# Antibody mutations against a Deinococcus Roadblock/LC7 domain-containing protein

Target (residues unprefixed): MVAAPPTPDRVRQQAQMFVAGLSVLPGVTAACAFDPQGEPLTTPDLLSAQVGTYLKFLLTAAQTLAPHLRTGLPLKAAQLEFQDRVLVVCPFEGGFAAVLVRDTPGASSVKAWMRSRMG

Starting Fv (heavy chain H:, light chain L:, each numbered sequentially): VH: QVQLVESGGGLVKPGGSLRLSCAASGFTFSASHMTWIRQAPGQGLEWVSYISFNSDKIYYADSVKGRFTISRDNAKNSLFLQMNSLRVEDTAVYYCARPATVSTPSVWGQGTTVTVSS VL: DIQMTQSPSSLSASVGDRVTITCRASQSTSYDLNWYQQKPGKAPKLLIYADKYLYSGVPSRFSGSGSGTDFTLTISSLQPEDFATYYCQQYGYSGTYTFGQGTRLEIK

Co-folded model of the target and the binder:
């Protein structure tokens, strides 16, 4: 028997708890969670709501690569390393978290934290 | 839309007590960390205390440790600062603020004035 | 503890001027530097976060730069509503927020 999908209210509550926990990690500049359509699940503050729309397209493109690389889904994480910041994107059931951090050690901490919360 | 409103300030004698409140609206208070920051007349900004969304992390400035207690009631969207053993140097405008991350208090209330004098 | 020193303490300027304000930290941290604007009788408002990013609703004439221990806030063309006191702020390793002493920007 496959477990029922979580309700929208439960997904939003979990997304809020993820962002609250991520926001205290060292080196985190900004964090927000979005649904699969790129709409905010948490209150946008430092990270604009438009980021969700762009990351929806990024995640779609990344998932399209999986069959060409003969690798499984879902995508566990994406990491974009910019000149002076790193963006980490962590999918979860019902959405994804986007976390801007100062450097790659910070990005590793974000991915480890999310992994520990999802099993 | 995001709004923080402080209350409970007033005039009190040294050694006295006050309880400040901060009412929050326009965001999910129970998922947000909170902080108190004060400003003495004609002076700069000084951090006072911090509380995590679930109260599992609480920090105080050395100048207020043992005298001030931060707390929150998530059901009432309210933040509190219990101030005991007040001193003249505690005279300030007290602001509550919402940290977007631990490093960045992004939204501030209007402040409430505490005056400690004999 | 981090000490934040702003320069200058006060500054007189005319509308249209380019203004720079500096902030020096006593040591480098792994945390971001923020800038705030405060008008008399009002709460501070966040302008710049994480060294250089504009907060929502902040005009593009404001910019932040710097890294490590030396940071700069620039107003490219001063407007009448920009006369205020400006503070830098950083999060300390001991769980504290540390603010600079402020820079008062006045009309010339």

All structures and binding effects described here come from prediction rather than measurement.

## The CDR3 loops

Q: Is any binding penalty predicted from L:Tyr97→Trp?

A: Yes, a large one. L:Tyr97, in CDR-L3, has no stable contact with the target, yet the mutant cannot be placed with confidence, so lost contacts do not explain the result. The larger ring may disturb the antibody's own loop packing. The starting design remains the parent sequence.

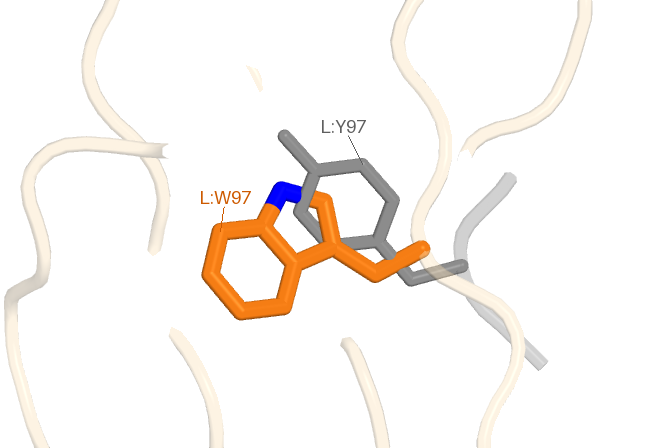
L:Tyr97→Trp overlaid on the parent's pose, old side chain gray and new orange, with no target residue (blue in other close-ups) near enough to draw. Throughout, dashed lines are the polar contacts of just the one model drawn; some don't hold up in repeat predictions, and the text doesn't count them.

Q: Would H:Ala100→Ser/H:Ser103→Trp/L:Ala50→Gln be a step backward for this binder?

A: Yes, predicted binding worsens sharply. In the parent, H:Ala100 rests against Asp45 and Leu46, H:Ser103 grazes Val28, and L:Ala50 meets Thr29 while its backbone hydrogen-bonds to Arg85. The mutant has no reliable pose and is dropped. All three side chains grow, so crowding is plausible, but no single mutation can be blamed.

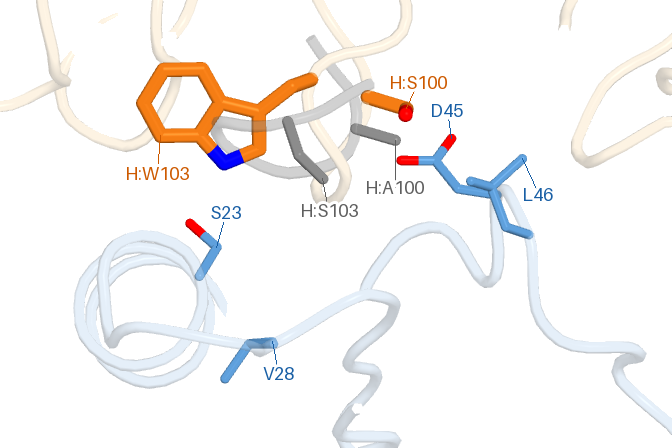
H:Ala100→Ser and H:Ser103→Trp with target Ser23, Val28, Asp45 and Leu46.

Q: Is H:Val102→Ile predicted to be affinity-enhancing, affinity-reducing or neutral?

A: Affinity-enhancing, in the model. Both residues form a backbone-to-backbone hydrogen bond with Ser23 and lie against Val24. Isoleucine keeps valine's branched shape and adds one carbon, which may fill this hydrophobic contact better, although no new partner appears. L:Asp32 loses some packing against Arg102. This mutant becomes the parent sequence.

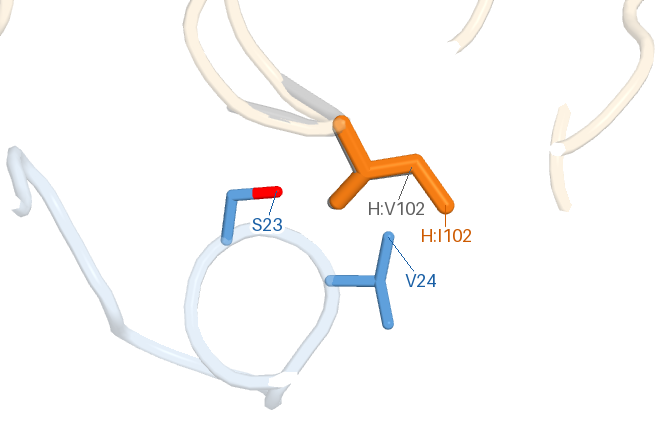
H:Val102→Ile with target Ser23 and Val24.

## Around Thr29, Arg85 and Arg102

Q: Is L:Asp32→Ile expected to favour binding or disfavour it?

A: It strongly disfavours predicted binding. L:Asp32, in CDR-L1, hydrogen-bonds to Thr29 and forms salt bridges with Arg85 and Arg102. An isoleucine side chain can do neither, which probably explains why no dependable pose emerges. The aspartate stays.

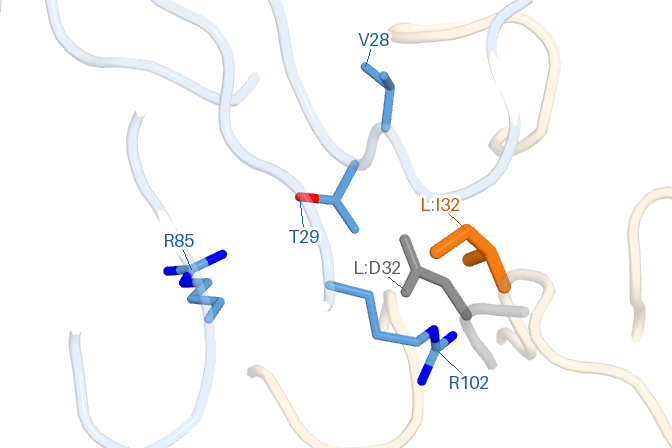
L:Asp32→Ile with target Val28, Thr29, Arg85 and Arg102.

Q: Does the model show a binding penalty from H:Phe53→Gly/H:Arg98→Ser/L:Asp32→Gln?

A: Yes, a heavy one. The mutations remove the ring that covers Met17 and Ala20, the positive charge paired with Asp45, and the negative charge facing Arg85 and Arg102. The complex can no longer be modelled confidently. Glutamine, like isoleucine, cannot form salt bridges at L:32, but the other two mutations obscure its share of the damage. The parent is unchanged.

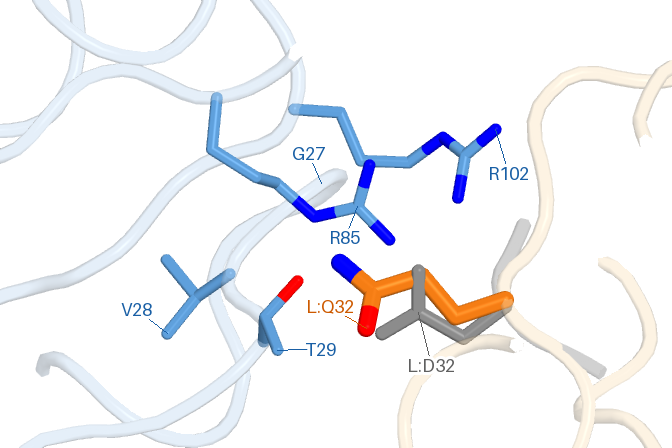
L:Asp32→Gln overlaid on the parent's pose, with target Thr29, Arg85, Arg102 and nearby residues.

Q: Would L:Asp51→Glu set this binder back?

A: No, it is a predicted step forward. This CDR-L2 position forms salt bridges with Arg85 and Arg102 both before and after, and L:Asp32 gains packing against Thr29. Glutamate offers the same charge on a longer arm, perhaps reaching the arginines with less strain. The mutation joins the parent sequence.

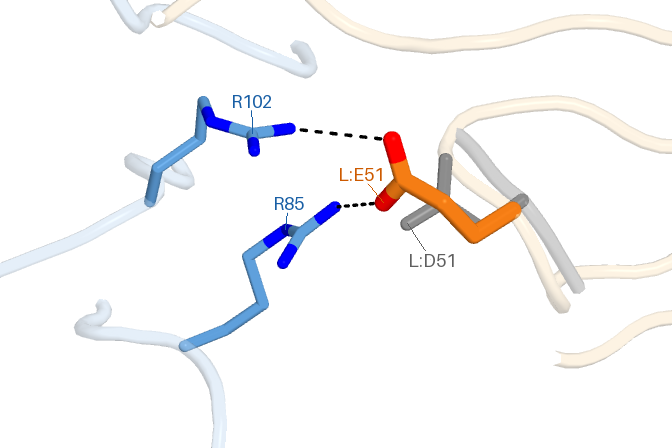
L:Asp51→Glu with target Arg85 and Arg102.

Q: How does H:Tyr50→Val/L:Ser30→Thr/L:Tyr49→Asn classify: affinity-enhancing, affinity-reducing or neutral?

A: Strongly affinity-reducing, by prediction. The framework residue L:Tyr49 lies against Thr29 and Leu46 and hydrogen-bonds to the Leu46 backbone; the shorter asparagine keeps only the Leu46 packing. L:Thr30 loses the backbone hydrogen bond that serine makes to Arg102, and H:Val50 gives up tyrosine's faint touch on Val24.

Elsewhere, H:Thr101 leaves Val28 and H:Ser106 loses its hydrogen bond to Asp45. The losses are widespread and cannot be pinned on one mutation. None of these changes is kept.

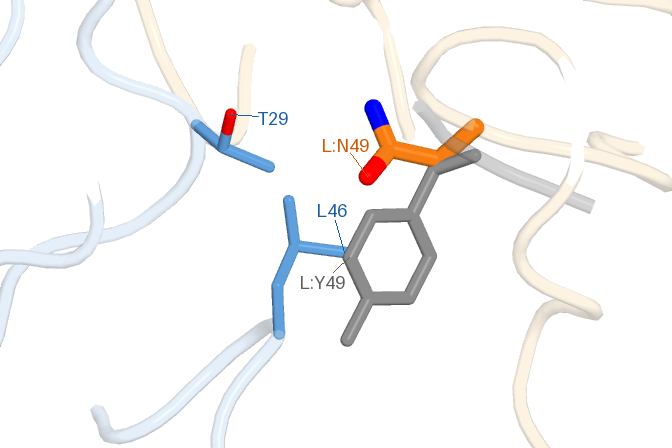
L:Tyr49→Asn with target Thr29 and Leu46.

## CDR-H1 and the base of CDR-H3

Q: Does H:Ser30→Asp/H:Arg98→Val/H:Ser106→Thr favour or disfavour modelled binding?

A: It favours it. H:Asp30 hydrogen-bonds to Gln13, where serine has no lasting contact. H:Arg98 and H:Ser106 surrender their salt bridge and hydrogen bond to Asp45, and their replacements both settle against Pro44. H:Ala100 also shifts from Asp45 to Pro44, and L:Tyr53 gains Leu100, while the H:Thr101–Val28 and L:Tyr31–Pro26 contacts disappear.

Methyl-bearing side chains suit a proline ring, and such packing may be worth more than charge pairing that competes with water. The credit belongs to the set, and all three mutations enter the parent sequence.

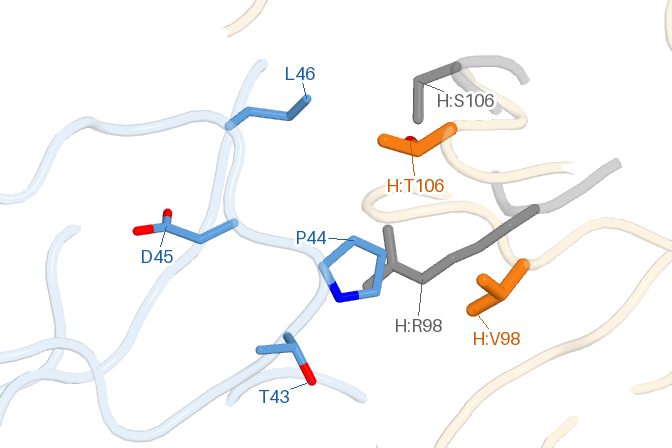
H:Ser106→Thr and H:Arg98→Val with target Thr43, Pro44, Asp45 and Leu46.

Q: Any predicted binding penalty from H:Phe27→Pro?

A: Yes, a penalty. H:Phe27 only brushes Thr43, and proline makes no steady contact. More tellingly, H:Val98 and H:Ala100 lose Pro44, and H:Thr101 loses its packing on Ser23. A hydrogen bond from H:His33 to Ser23 and renewed L:Tyr31–Pro26 contact do not compensate. The phenylalanine probably supports the neighbouring loops, and it is retained.

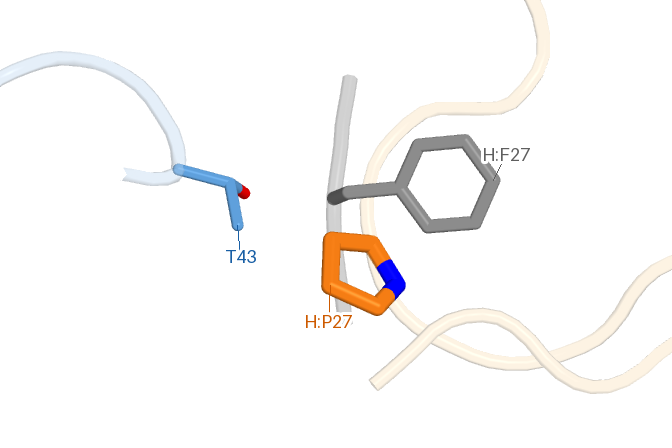
H:Phe27→Pro with target Thr43.

## CDR-L2 and the heavy-chain loops

Q: Would H:Asp30→Ser/L:Glu51→Asp/L:Tyr53→Ser be a step backward?

A: Yes, computed binding worsens. H:Ser30 loses the Gln13 hydrogen bond and only skims Met17, while L:Asp51 keeps both salt bridges. L:Ser53 hardly reaches Arg85, whereas tyrosine packs against both Arg85 and Leu100. L:Asp32 also loses its hydrogen bond to Thr29 and L:Tyr49 its packing there, though H:His33 gains a bond to Ser23. Two of these mutations undo changes from earlier improved mutants, which may account for the decline. The parent stands.

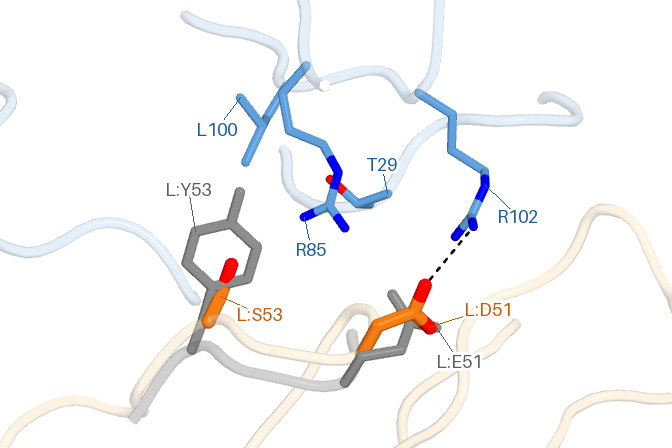
L:Glu51→Asp and L:Tyr53→Ser with target Thr29, Arg85, Leu100 and Arg102.

Q: Taken alone, is L:Tyr53→Ser affinity-enhancing, affinity-reducing or neutral?

A: About neutral, as predicted. The packing against Arg85 and Leu100 vanishes, as do the same two Thr29 contacts, so these interactions appear dispensable here. The previous mutant's decline therefore probably involves the reversions at H:30, L:51 or both. With no gain from serine, the parent keeps tyrosine.

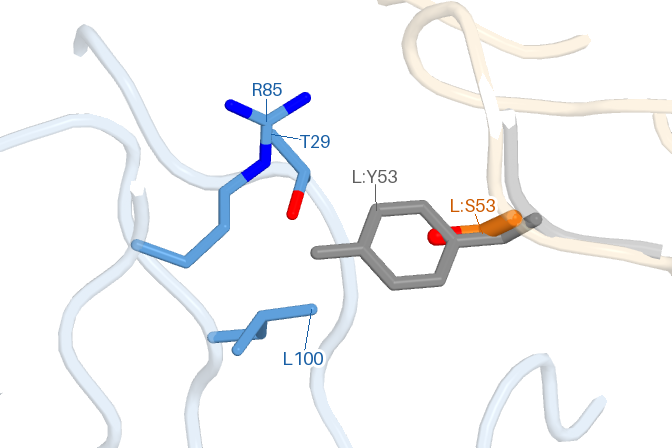
L:Tyr53→Ser with target Thr29, Arg85 and Leu100.

Q: Does L:Ala50→Ile favour binding or disfavour it in the model?

A: It disfavours predicted binding severely. Alanine sits against Thr29 with its backbone bonded to Arg85, while the isoleucine mutant yields no trustworthy pose. A bulky side chain probably cannot fit at such close range, which is also consistent with the earlier mutant carrying glutamine here. Alanine stays.

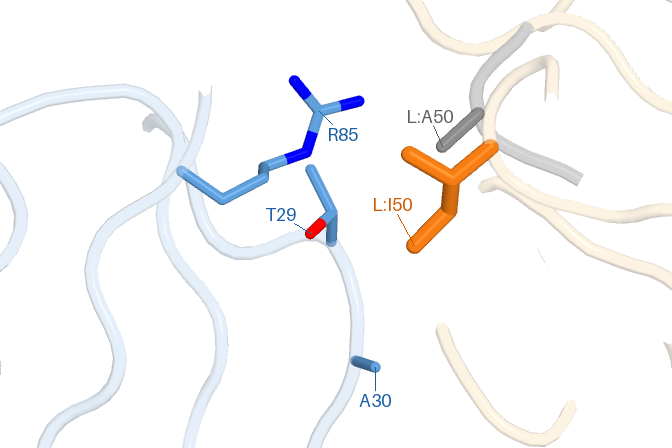
L:Ala50→Ile with target Thr29, Ala30 and Arg85.

Q: Is a binding penalty expected from H:Ala100→Glu?

A: Yes, a large one. Alanine nestles against Pro44 and Leu46. Glutamate keeps Leu46 but trades Pro44 for Asp45, bringing two negative charges together, and repulsion is a likely cause. Packing is also lost between H:Thr106 and Pro44, H:Thr101 and Ala30, and H:His33 and Ala20, despite gains at Ser23 and Pro26. The mutation is not adopted.

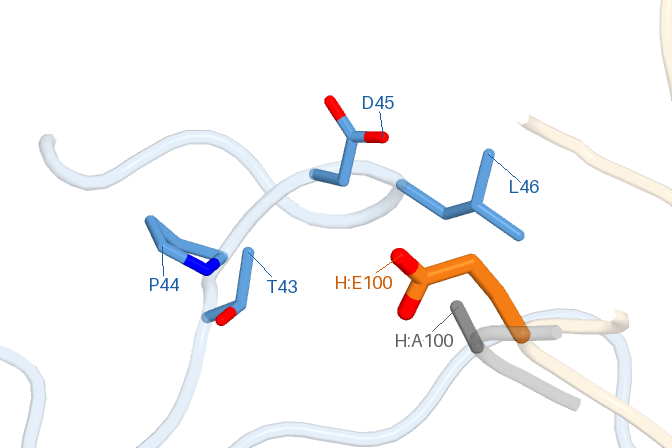
H:Ala100→Glu with target Thr43, Pro44, Asp45 and Leu46.

Q: Would H:Asp30→Tyr be a step backward for this binder?

A: No, predicted binding more or less stands still. Tyrosine preserves the hydrogen bond to Gln13 and adds packing against Gln13 and Met17, while L:Tyr53 loses Leu100. Negative charge thus seems unnecessary at H:30, and the extra contact brings no clear benefit. The parent keeps aspartate.

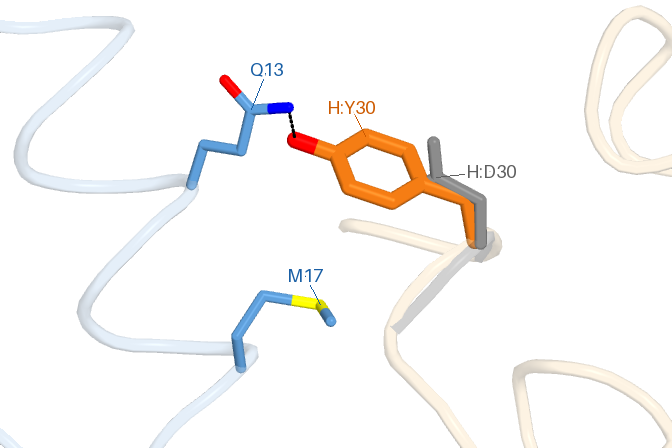
H:Asp30→Tyr with target Gln13 and Met17.

## The whole interface

The best design carries H:Ser30→Asp/H:Arg98→Val/H:Val102→Ile/H:Ser106→Thr/L:Asp51→Glu. It has a confidently modelled interface and is predicted to bind far better than the starting design.

Final sequence: VH: QVQLVESGGGLVKPGGSLRLSCAASGFTFDASHMTWIRQAPGQGLEWVSYISFNSDKIYYADSVKGRFTISRDNAKNSLFLQMNSLRVEDTAVYYCAVPATISTPTVWGQGTTVTVSS VL: DIQMTQSPSSLSASVGDRVTITCRASQSTSYDLNWYQQKPGKAPKLLIYAEKYLYSGVPSRFSGSGSGTDFTLTISSLQPEDFATYYCQQYGYSGTYTFGQGTRLEIK

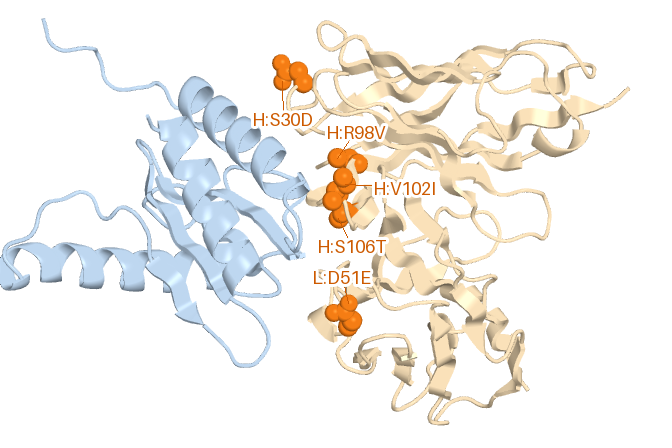
The final complex, with the target pale blue, the binder pale orange and side chains that differ from the start as orange spheres.

Facing the target's Arg85 and Arg102, the predictions favour acidic side chains: aspartate at L:32 and glutamate at L:51, with a small alanine at L:50. Around Pro44 and Leu46 they favour compact, uncharged residues, namely H:Val98, H:Ala100 and H:Thr106, with no need for a salt bridge to Asp45.

On the helical surface, they favour isoleucine at H:102 against Val24 and, more tentatively, a hydrogen-bonding partner for Gln13 at H:30. H:Phe53 and L:Tyr49 supply aromatic packing, though neither is tested alone, while L:53 tolerates losing its ring.

The predictions argue against negative charge beside Asp45, bulk at L:50 and loss of the acid at L:32. They also counsel care with H:Phe27 and L:Tyr97, where substitutions prove costly despite little or no target contact.